Interviewer: The target is endoribonuclease YbeY from the Patescibacteria group: MINVLNSTKIKNPIANKKLQEIKDAILGKRYELSVVLVDNKTSKKLNIENRKKDKPANVLSFPLDEKAGEIFLDLETKKESEEFEMSYKKYLTFLFIHGCLHLKGYDHGAEMEKLEDKFIKKFFN

The starting nanobody, numbered sequentially along its chain, is: QLQLVESGGGLVQAGGSMRLSCAASRNIGSYMMGWHRQAPGKQRELVAKIYGTLTNYADSVKGRFTISRDNTKNTVYLQMNSLKVEDTAVYYCAARYIGEEGDYWGQGTQVTVSS

In silico complex, binder last:
Amino acid sequence: MINVLNSTKIKNPIANKKLQEIKDAILGKRYELSVVLVDNKTSKKLNIENRKKDKPANVLSFPLDEKAGEIFLDLETKKESEEFEMSYKKYLTFLFIHGCLHLKGYDHGAEMEKLEDKFIKKFFN
Amino acid sequence: QLQLVESGGGLVQAGGSMRLSCAASRNIGSYMMGWHRQAPGKQRELVAKIYGTLTNYADSVKGRFTISRDNTKNTVYLQMNSLKVEDTAVYYCAARYIGEEGDYWGQGTQVTVSS
């Protein structure tokens, strides 16, 4: 089950069905995921409060229990997508995959990078 | 951990050329790679960055420096032509992964341009 809340005036280019499919593939169908779409101001506030970094985070993941978690996804990342030669939609999809893998228990490293490449190819072409 | 090792620095006369290399410990295809420099008493500044086919240069080096990469060798290069005394600095290789906000840094290589 996935619950998506857009707290911004920015349209989410990713359909909720696509987010559900990605979540199910990485976290399983019984995992309860809350997704909050945020702007840079909210992302920066969360990053200060939770990681003590005074800048926006592209995505933040918070496990709530074994089968539940929360992802905050910053929609103001179009400039970053262009720097990585990705469409805006592809970049946001990558960030969501990244967040799900963190909730699955992965830390950044070679294994997580391989999984990110696998899932972006599976779900975005 | 991604590790970065710079090489190719040294002493060069003004007007000369030099090529810096940055060897990465693993695949860099998903990384934005860059060169920064720090002159004595100054803050570190971006010189050039590259991701895929996209490059960006500091105004002070445009037309003189060229960044390139060879993903099969996990290596990034900085070709520096028409060198000036003000290009004297420690040059650092940097890498930023897609979606990450922090960089990995090399230890730096000294470039000294004499008049």

Every structure and outcome here is a computed estimate, plausible but unmeasured.

What does Y97N do?

Designer: The binder's Tyr97, in CDR3, lies against target Phe94, His108, Glu113 and Glu116, and hydrogen-bonds to Glu116. The substitution is predicted to diminish binding greatly. The mutant cannot be placed reliably, probably because asparagine is a short, polar stand-in for a broad ring.

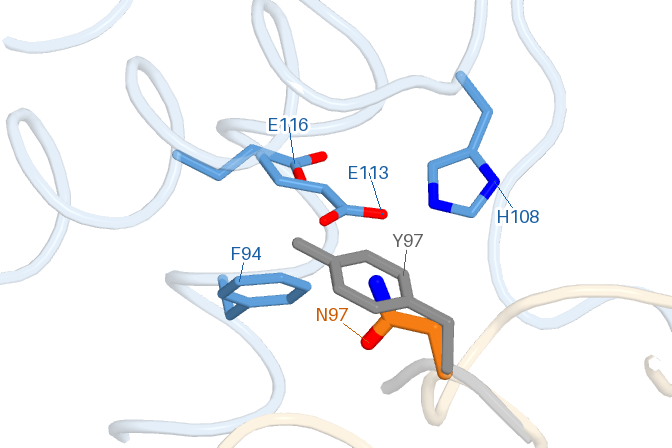
Y97N overlaid on the parent's pose, with the old side chain gray, the new one orange, and target Phe94, His108, Glu113 and Glu116 blue. Only one of the repeated predictions is pictured each time, with dashes for its possible hydrogen bonds; the text goes by what most predictions agree on, which may be fewer bonds.

Interviewer: And K49F+Y97V?

Designer: This replaces the same tyrosine along with CDR2's Lys49, which forms a salt bridge with target Glu83. Computed binding goes down sharply. No dependable complex emerges, and either loss could be responsible.

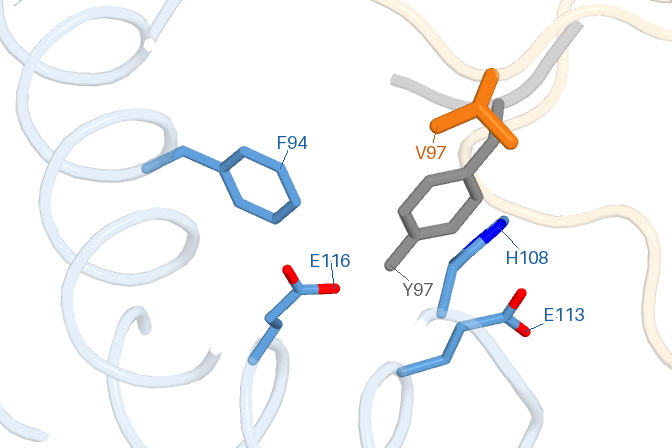
Y97V overlaid on the parent's pose, near target Phe94, His108, Glu113 and Glu116.

Interviewer: What about I98P+G102D?

Designer: In CDR3, Ile98 rests on target Phe84, Met86, Tyr91 and Phe94, while Gly102 grazes target Lys55. The pair is predicted to boost binding, and this mutant becomes the parent sequence. Pro98 keeps those contacts except Tyr91, which now hydrogen-bonds to the binder's Gly99 backbone. Asp102 forms salt bridges with target Lys53 and Lys55. A stiffer loop, the charge pairing or both may help.

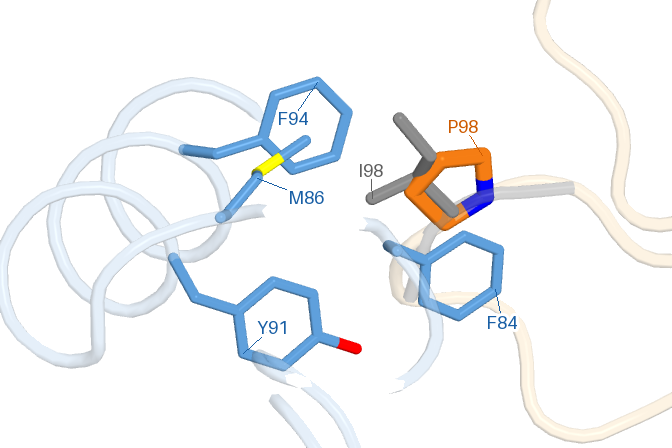
I98P beside target Phe84, Met86, Tyr91 and Phe94.

Interviewer: How does L54R fare?

Designer: Leu54, in CDR2, leans on target Glu85. Computed binding is about the same, so the parent sequence stays. Arginine keeps that contact and hydrogen-bonds to the target's Glu82 backbone, but binder Gly99 loses its bond to target Tyr91. The changes may cancel.

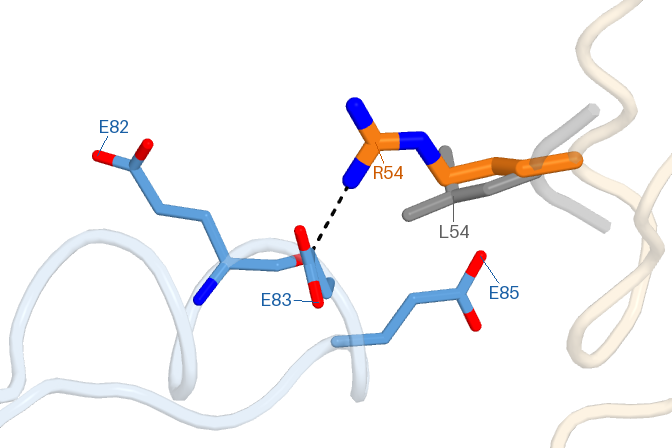
L54R near target Glu82, Glu83 and Glu85.

Interviewer: And R26A?

Designer: CDR1's Arg26 makes a salt bridge with target Glu113. Alanine is predicted to be tolerated, with no real gain, and is not kept. It has no lasting contact, and binder Tyr31 stops resting on Glu113. The bridge seems dispensable in this parent sequence.

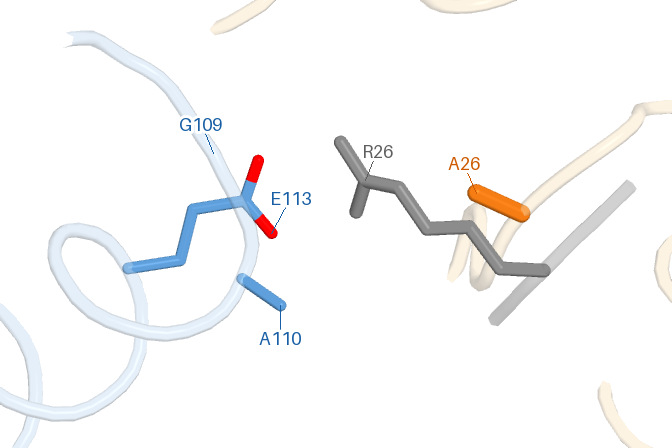
R26A near target Gly109, Ala110 and Glu113.

Interviewer: What happens with P98W?

Designer: Pro98 sits against target Phe84, Met86 and Phe94. Tryptophan is predicted to be damaging. It also reaches target Tyr91 and Glu116, but binder Tyr97 loses touch with Phe94, suggesting that the large ring disturbs its neighbour.

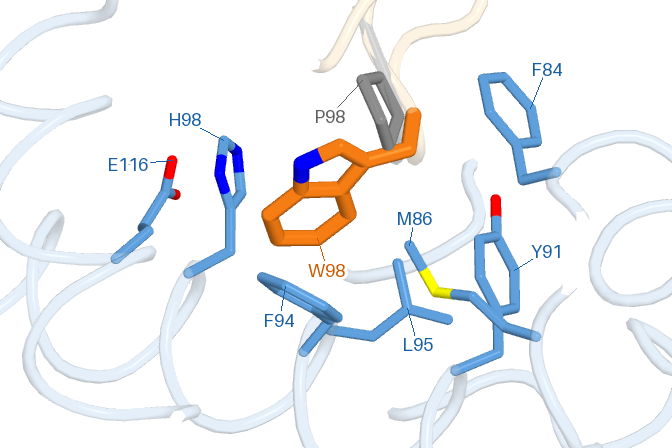
P98W among target Phe84, Met86, Tyr91, Phe94 and Glu116.

Interviewer: What about Y31F+L54N?

Designer: CDR1's Tyr31 touches and hydrogen-bonds to target Glu113, and Leu54 contacts target Glu85. Computed binding goes up, and both substitutions join the parent sequence. Phe31 gives up the hydrogen bond but lies against target His108 as well as Glu113. Asn54 hydrogen-bonds to the target's Glu82 backbone and, through its own backbone, to Glu85. Binder Arg26 now touches target Ala110 and binder Glu100 bonds to target His102, although Gly99's bond to target Tyr91 goes. Neither substitution can be credited alone.

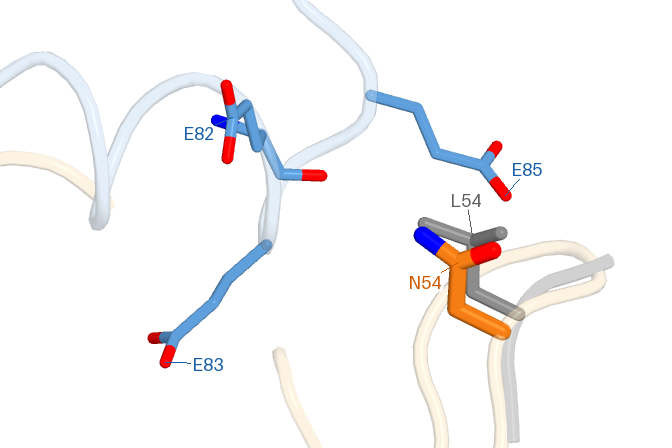
L54N beside target Glu82, Glu83 and Glu85.

Interviewer: And G99D+D102P?

Designer: Gly99 brushes target Asn58, Val59, Tyr91, Phe94, Leu95 and His98, while Asp102 pairs with target Lys53. Together the substitutions are predicted to be severely damaging. The mutant has no trustworthy placement. Aspartate may force a charge into a tight, partly hydrophobic space, while proline removes a salt bridge and could distort the loop.

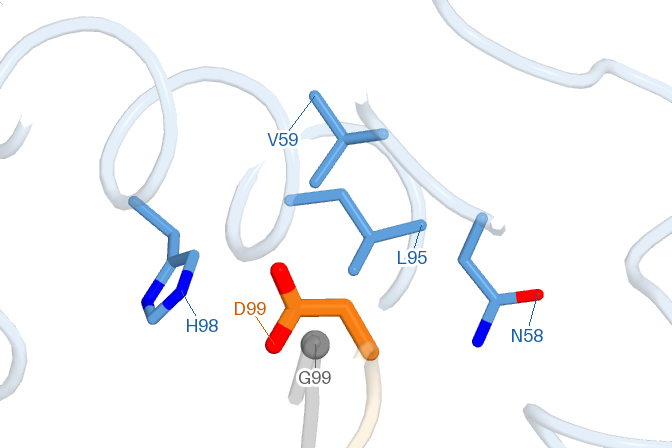
G99D among target Asn58, Val59, Leu95 and His98.

Interviewer: What does R26T do?

Designer: Arg26 currently touches target Ala110 and bridges to Glu113. Threonine is predicted to diminish binding. It finds no stable partner, binder Phe31 loses target Glu113, and binder Glu100 loses its packing against target His98 and its bond to His102. Since alanine is tolerated in an earlier parent sequence, either arginine matters more now or branched threonine itself unsettles the loop.

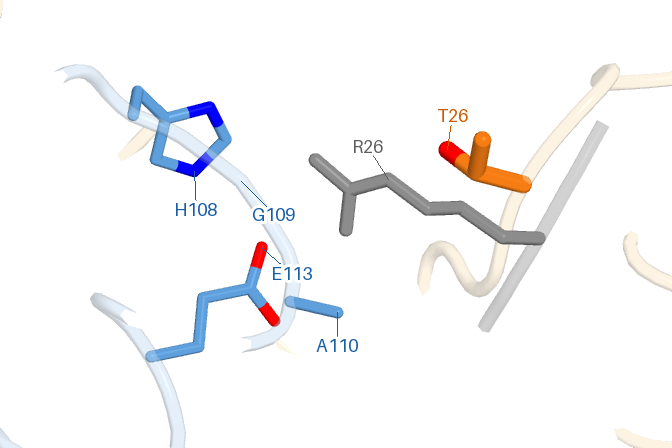
R26T near target His108, Gly109, Ala110 and Glu113.

Interviewer: How about M32I?

Designer: Met32, in CDR1, lies on target Glu83 and Phe84. Isoleucine is predicted to be advantageous and enters the parent sequence. It touches the same residues, but binder Gln1 gains a backbone hydrogen bond with target His108, Tyr51 bonds to the target's Phe84 backbone, and Arg26 reaches target Gly109. Binder Asn54 and Glu101 lose some packing. A less flexible hydrophobic side chain may seat the nanobody better.

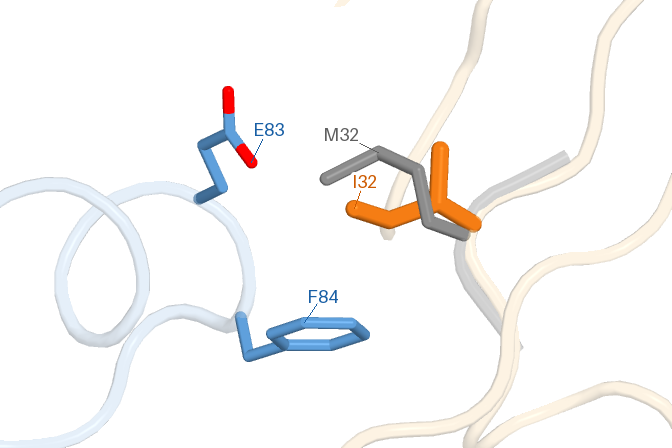
M32I against target Glu83 and Phe84.

Interviewer: And P98F?

Designer: Pro98 now nestles against target Phe84, Tyr91 and Phe94. Computed binding goes down steeply. Phenylalanine keeps those partners and adds target Glu116, but the new hydrogen bonds from binder Gln1 and Tyr51 vanish. Despite gains elsewhere, the ring may shift how the binder sits.

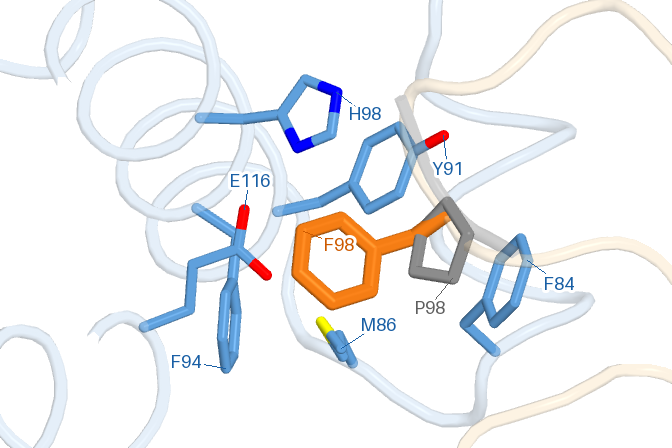
P98F among target Phe84, Tyr91, Phe94 and Glu116.

Interviewer: What happens with I32N?

Designer: Ile32 contacts target Glu83 and Phe84. Asparagine is predicted to be very damaging. It holds only Phe84, binder Arg96 loses its salt bridge to Glu83, and Gln1 loses its bond to target His108, though binder Gly99 gains hydrogen bonds. Hydrophobic bulk here probably supports the neighbouring charge pair.

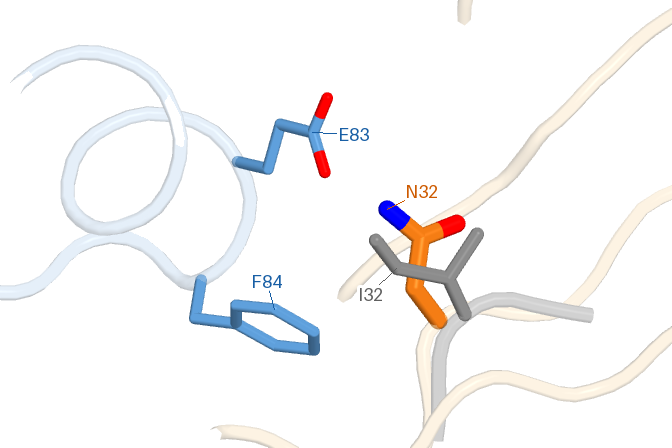
I32N beside target Glu83 and Phe84.

Interviewer: What about Y97G?

Designer: Tyr97 spans target Phe94, His98, His108, Glu113 and Glu116, with its hydrogen bond to Glu116. With glycine, computed binding goes down. Gly97 only skims target Phe84, and binder Glu100 ends up near the like-charged target Glu113. The missing ring is the likely cause, though the contacts don't explain why the drop is milder than with asparagine in the starting sequence.

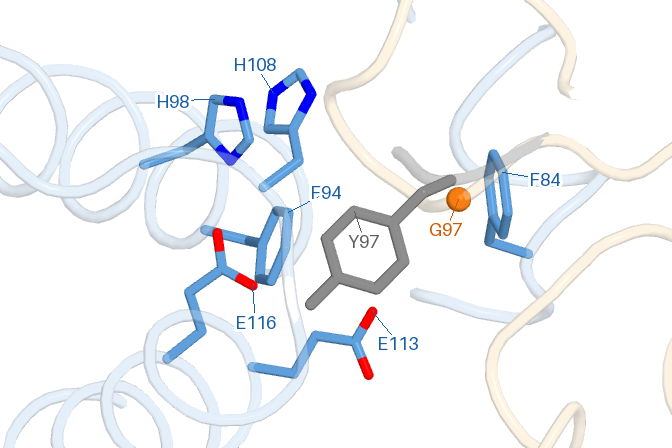
Y97G with target Phe84, Phe94, His98, His108, Glu113 and Glu116.

Interviewer: And P98L?

Designer: This again replaces the proline on target Phe84, Tyr91 and Phe94. It is predicted to diminish binding greatly. Leucine keeps those contacts and adds target Met86, but binder Gln1 and Phe31 both let go of target His108. Hydrophobicity alone seems insufficient, and proline's constrained backbone may be what matters.

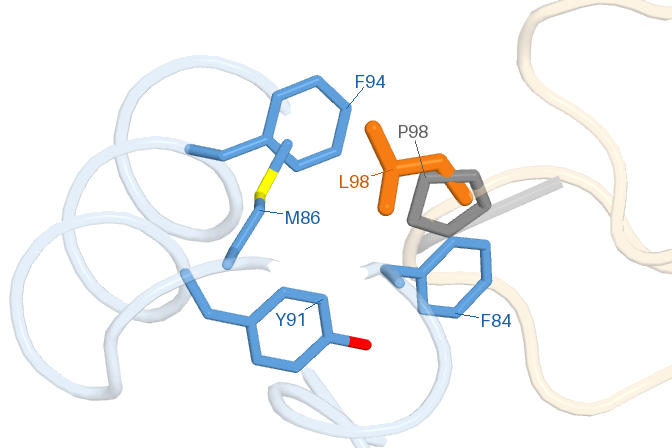
P98L among target Phe84, Met86, Tyr91 and Phe94.

Interviewer: How does Y51R fare?

Designer: CDR2's Tyr51 covers target Phe84 and Glu85 and hydrogen-bonds to the Phe84 backbone. Computed binding goes far down. Arginine preserves the Phe84 interactions but loses Glu85 despite their opposite charges, and binder Pro98 slips off target Tyr91. The spot appears to suit an aromatic ring better than a flexible cation.

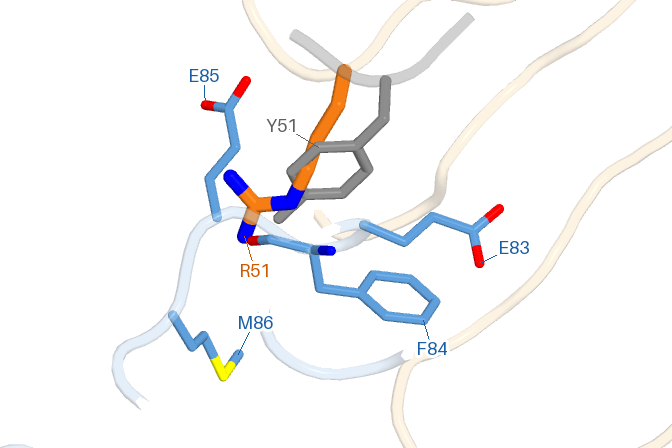
Y51R near target Glu83, Phe84, Glu85 and Met86.

Interviewer: What about R96W+P98S?

Designer: CDR3's Arg96 pairs with target Glu83, and Pro98 meets target Phe84, Tyr91 and Phe94. The combination is predicted to be highly damaging. No reliable arrangement results. Tryptophan cannot form the salt bridge, and serine is more polar and flexible than proline, so either could contribute.

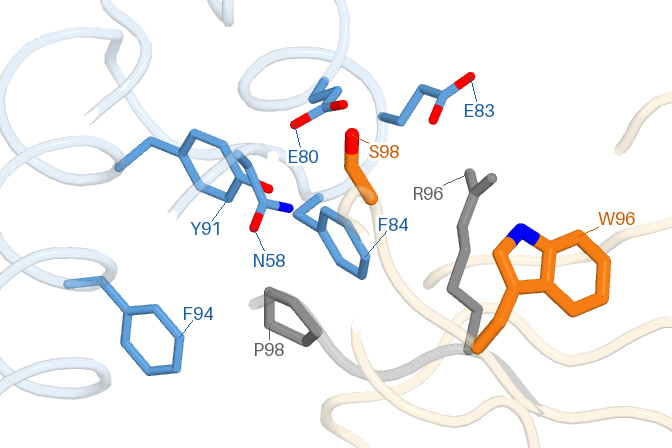
R96W+P98S overlaid on the parent's pose, near target Glu83, Phe84, Tyr91 and Phe94.

Interviewer: And Y97E+Y104L?

Designer: Tyr97 covers the target patch that includes Phe94, Glu113 and Glu116, while CDR3's Tyr104 touches and hydrogen-bonds to target His108. Computed binding goes down drastically. The mutant's placement is uncertain. Glutamate is probably repelled by the acidic patch, and leucine lacks a hydroxyl, but their effects cannot be separated.

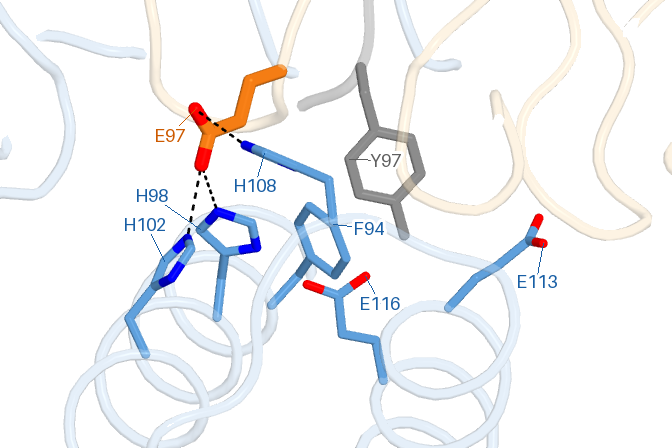
Y97E near target Phe94, His108, Glu113 and Glu116.

Interviewer: Which sequence ranks highest overall?

Designer: The one carrying Y31F+M32I+L54N+I98P+G102D, which is predicted to bind far better than the start: QLQLVESGGGLVQAGGSMRLSCAASRNIGSFIMGWHRQAPGKQRELVAKIYGTNTNYADSVKGRFTISRDNTKNTVYLQMNSLKVEDTAVYYCAARYPGEEDDYWGQGTQVTVSS

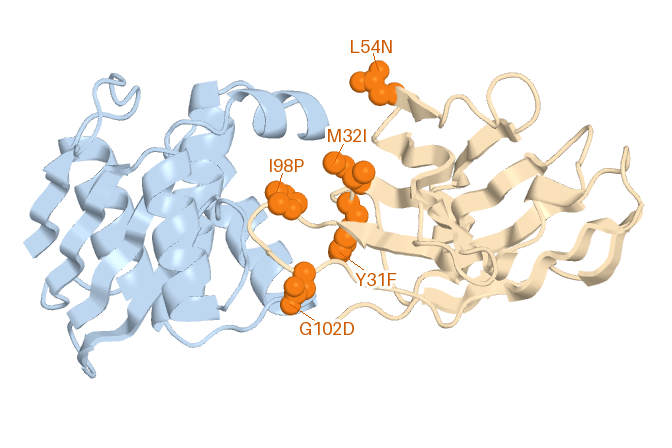
The final complex, with the target pale blue, the binder pale orange and the side chains that differ from the start as orange spheres.

Interviewer: What does this target want from a binder?

Designer: The predictions favor a CDR3 with tyrosine at 97, spanning target Phe94, His108 and Glu116, and proline at 98 against target Phe84, Tyr91 and Phe94. Around target Phe84, they favor hydrophobic isoleucine at binder position 32 and aromatic tyrosine at 51.

The best model also matches charges, with binder Lys49 and Arg96 facing target Glu83, Asp102 facing target Lys53, and Arg26 facing target Glu113. Binder Phe31 and Tyr104 meet target His108, Asn54 bonds to target Glu85, and position 99 stays glycine. That evidence is softer, since the result at 26 varies, arginine is tolerated at 54, and the other positions change only in pairs.

The predictions argue against removing the ring at 97, putting bulky side chains in place of proline at 98, and using asparagine at 32 or arginine at 51. Extra contacts at one position can come at the expense of the fit elsewhere.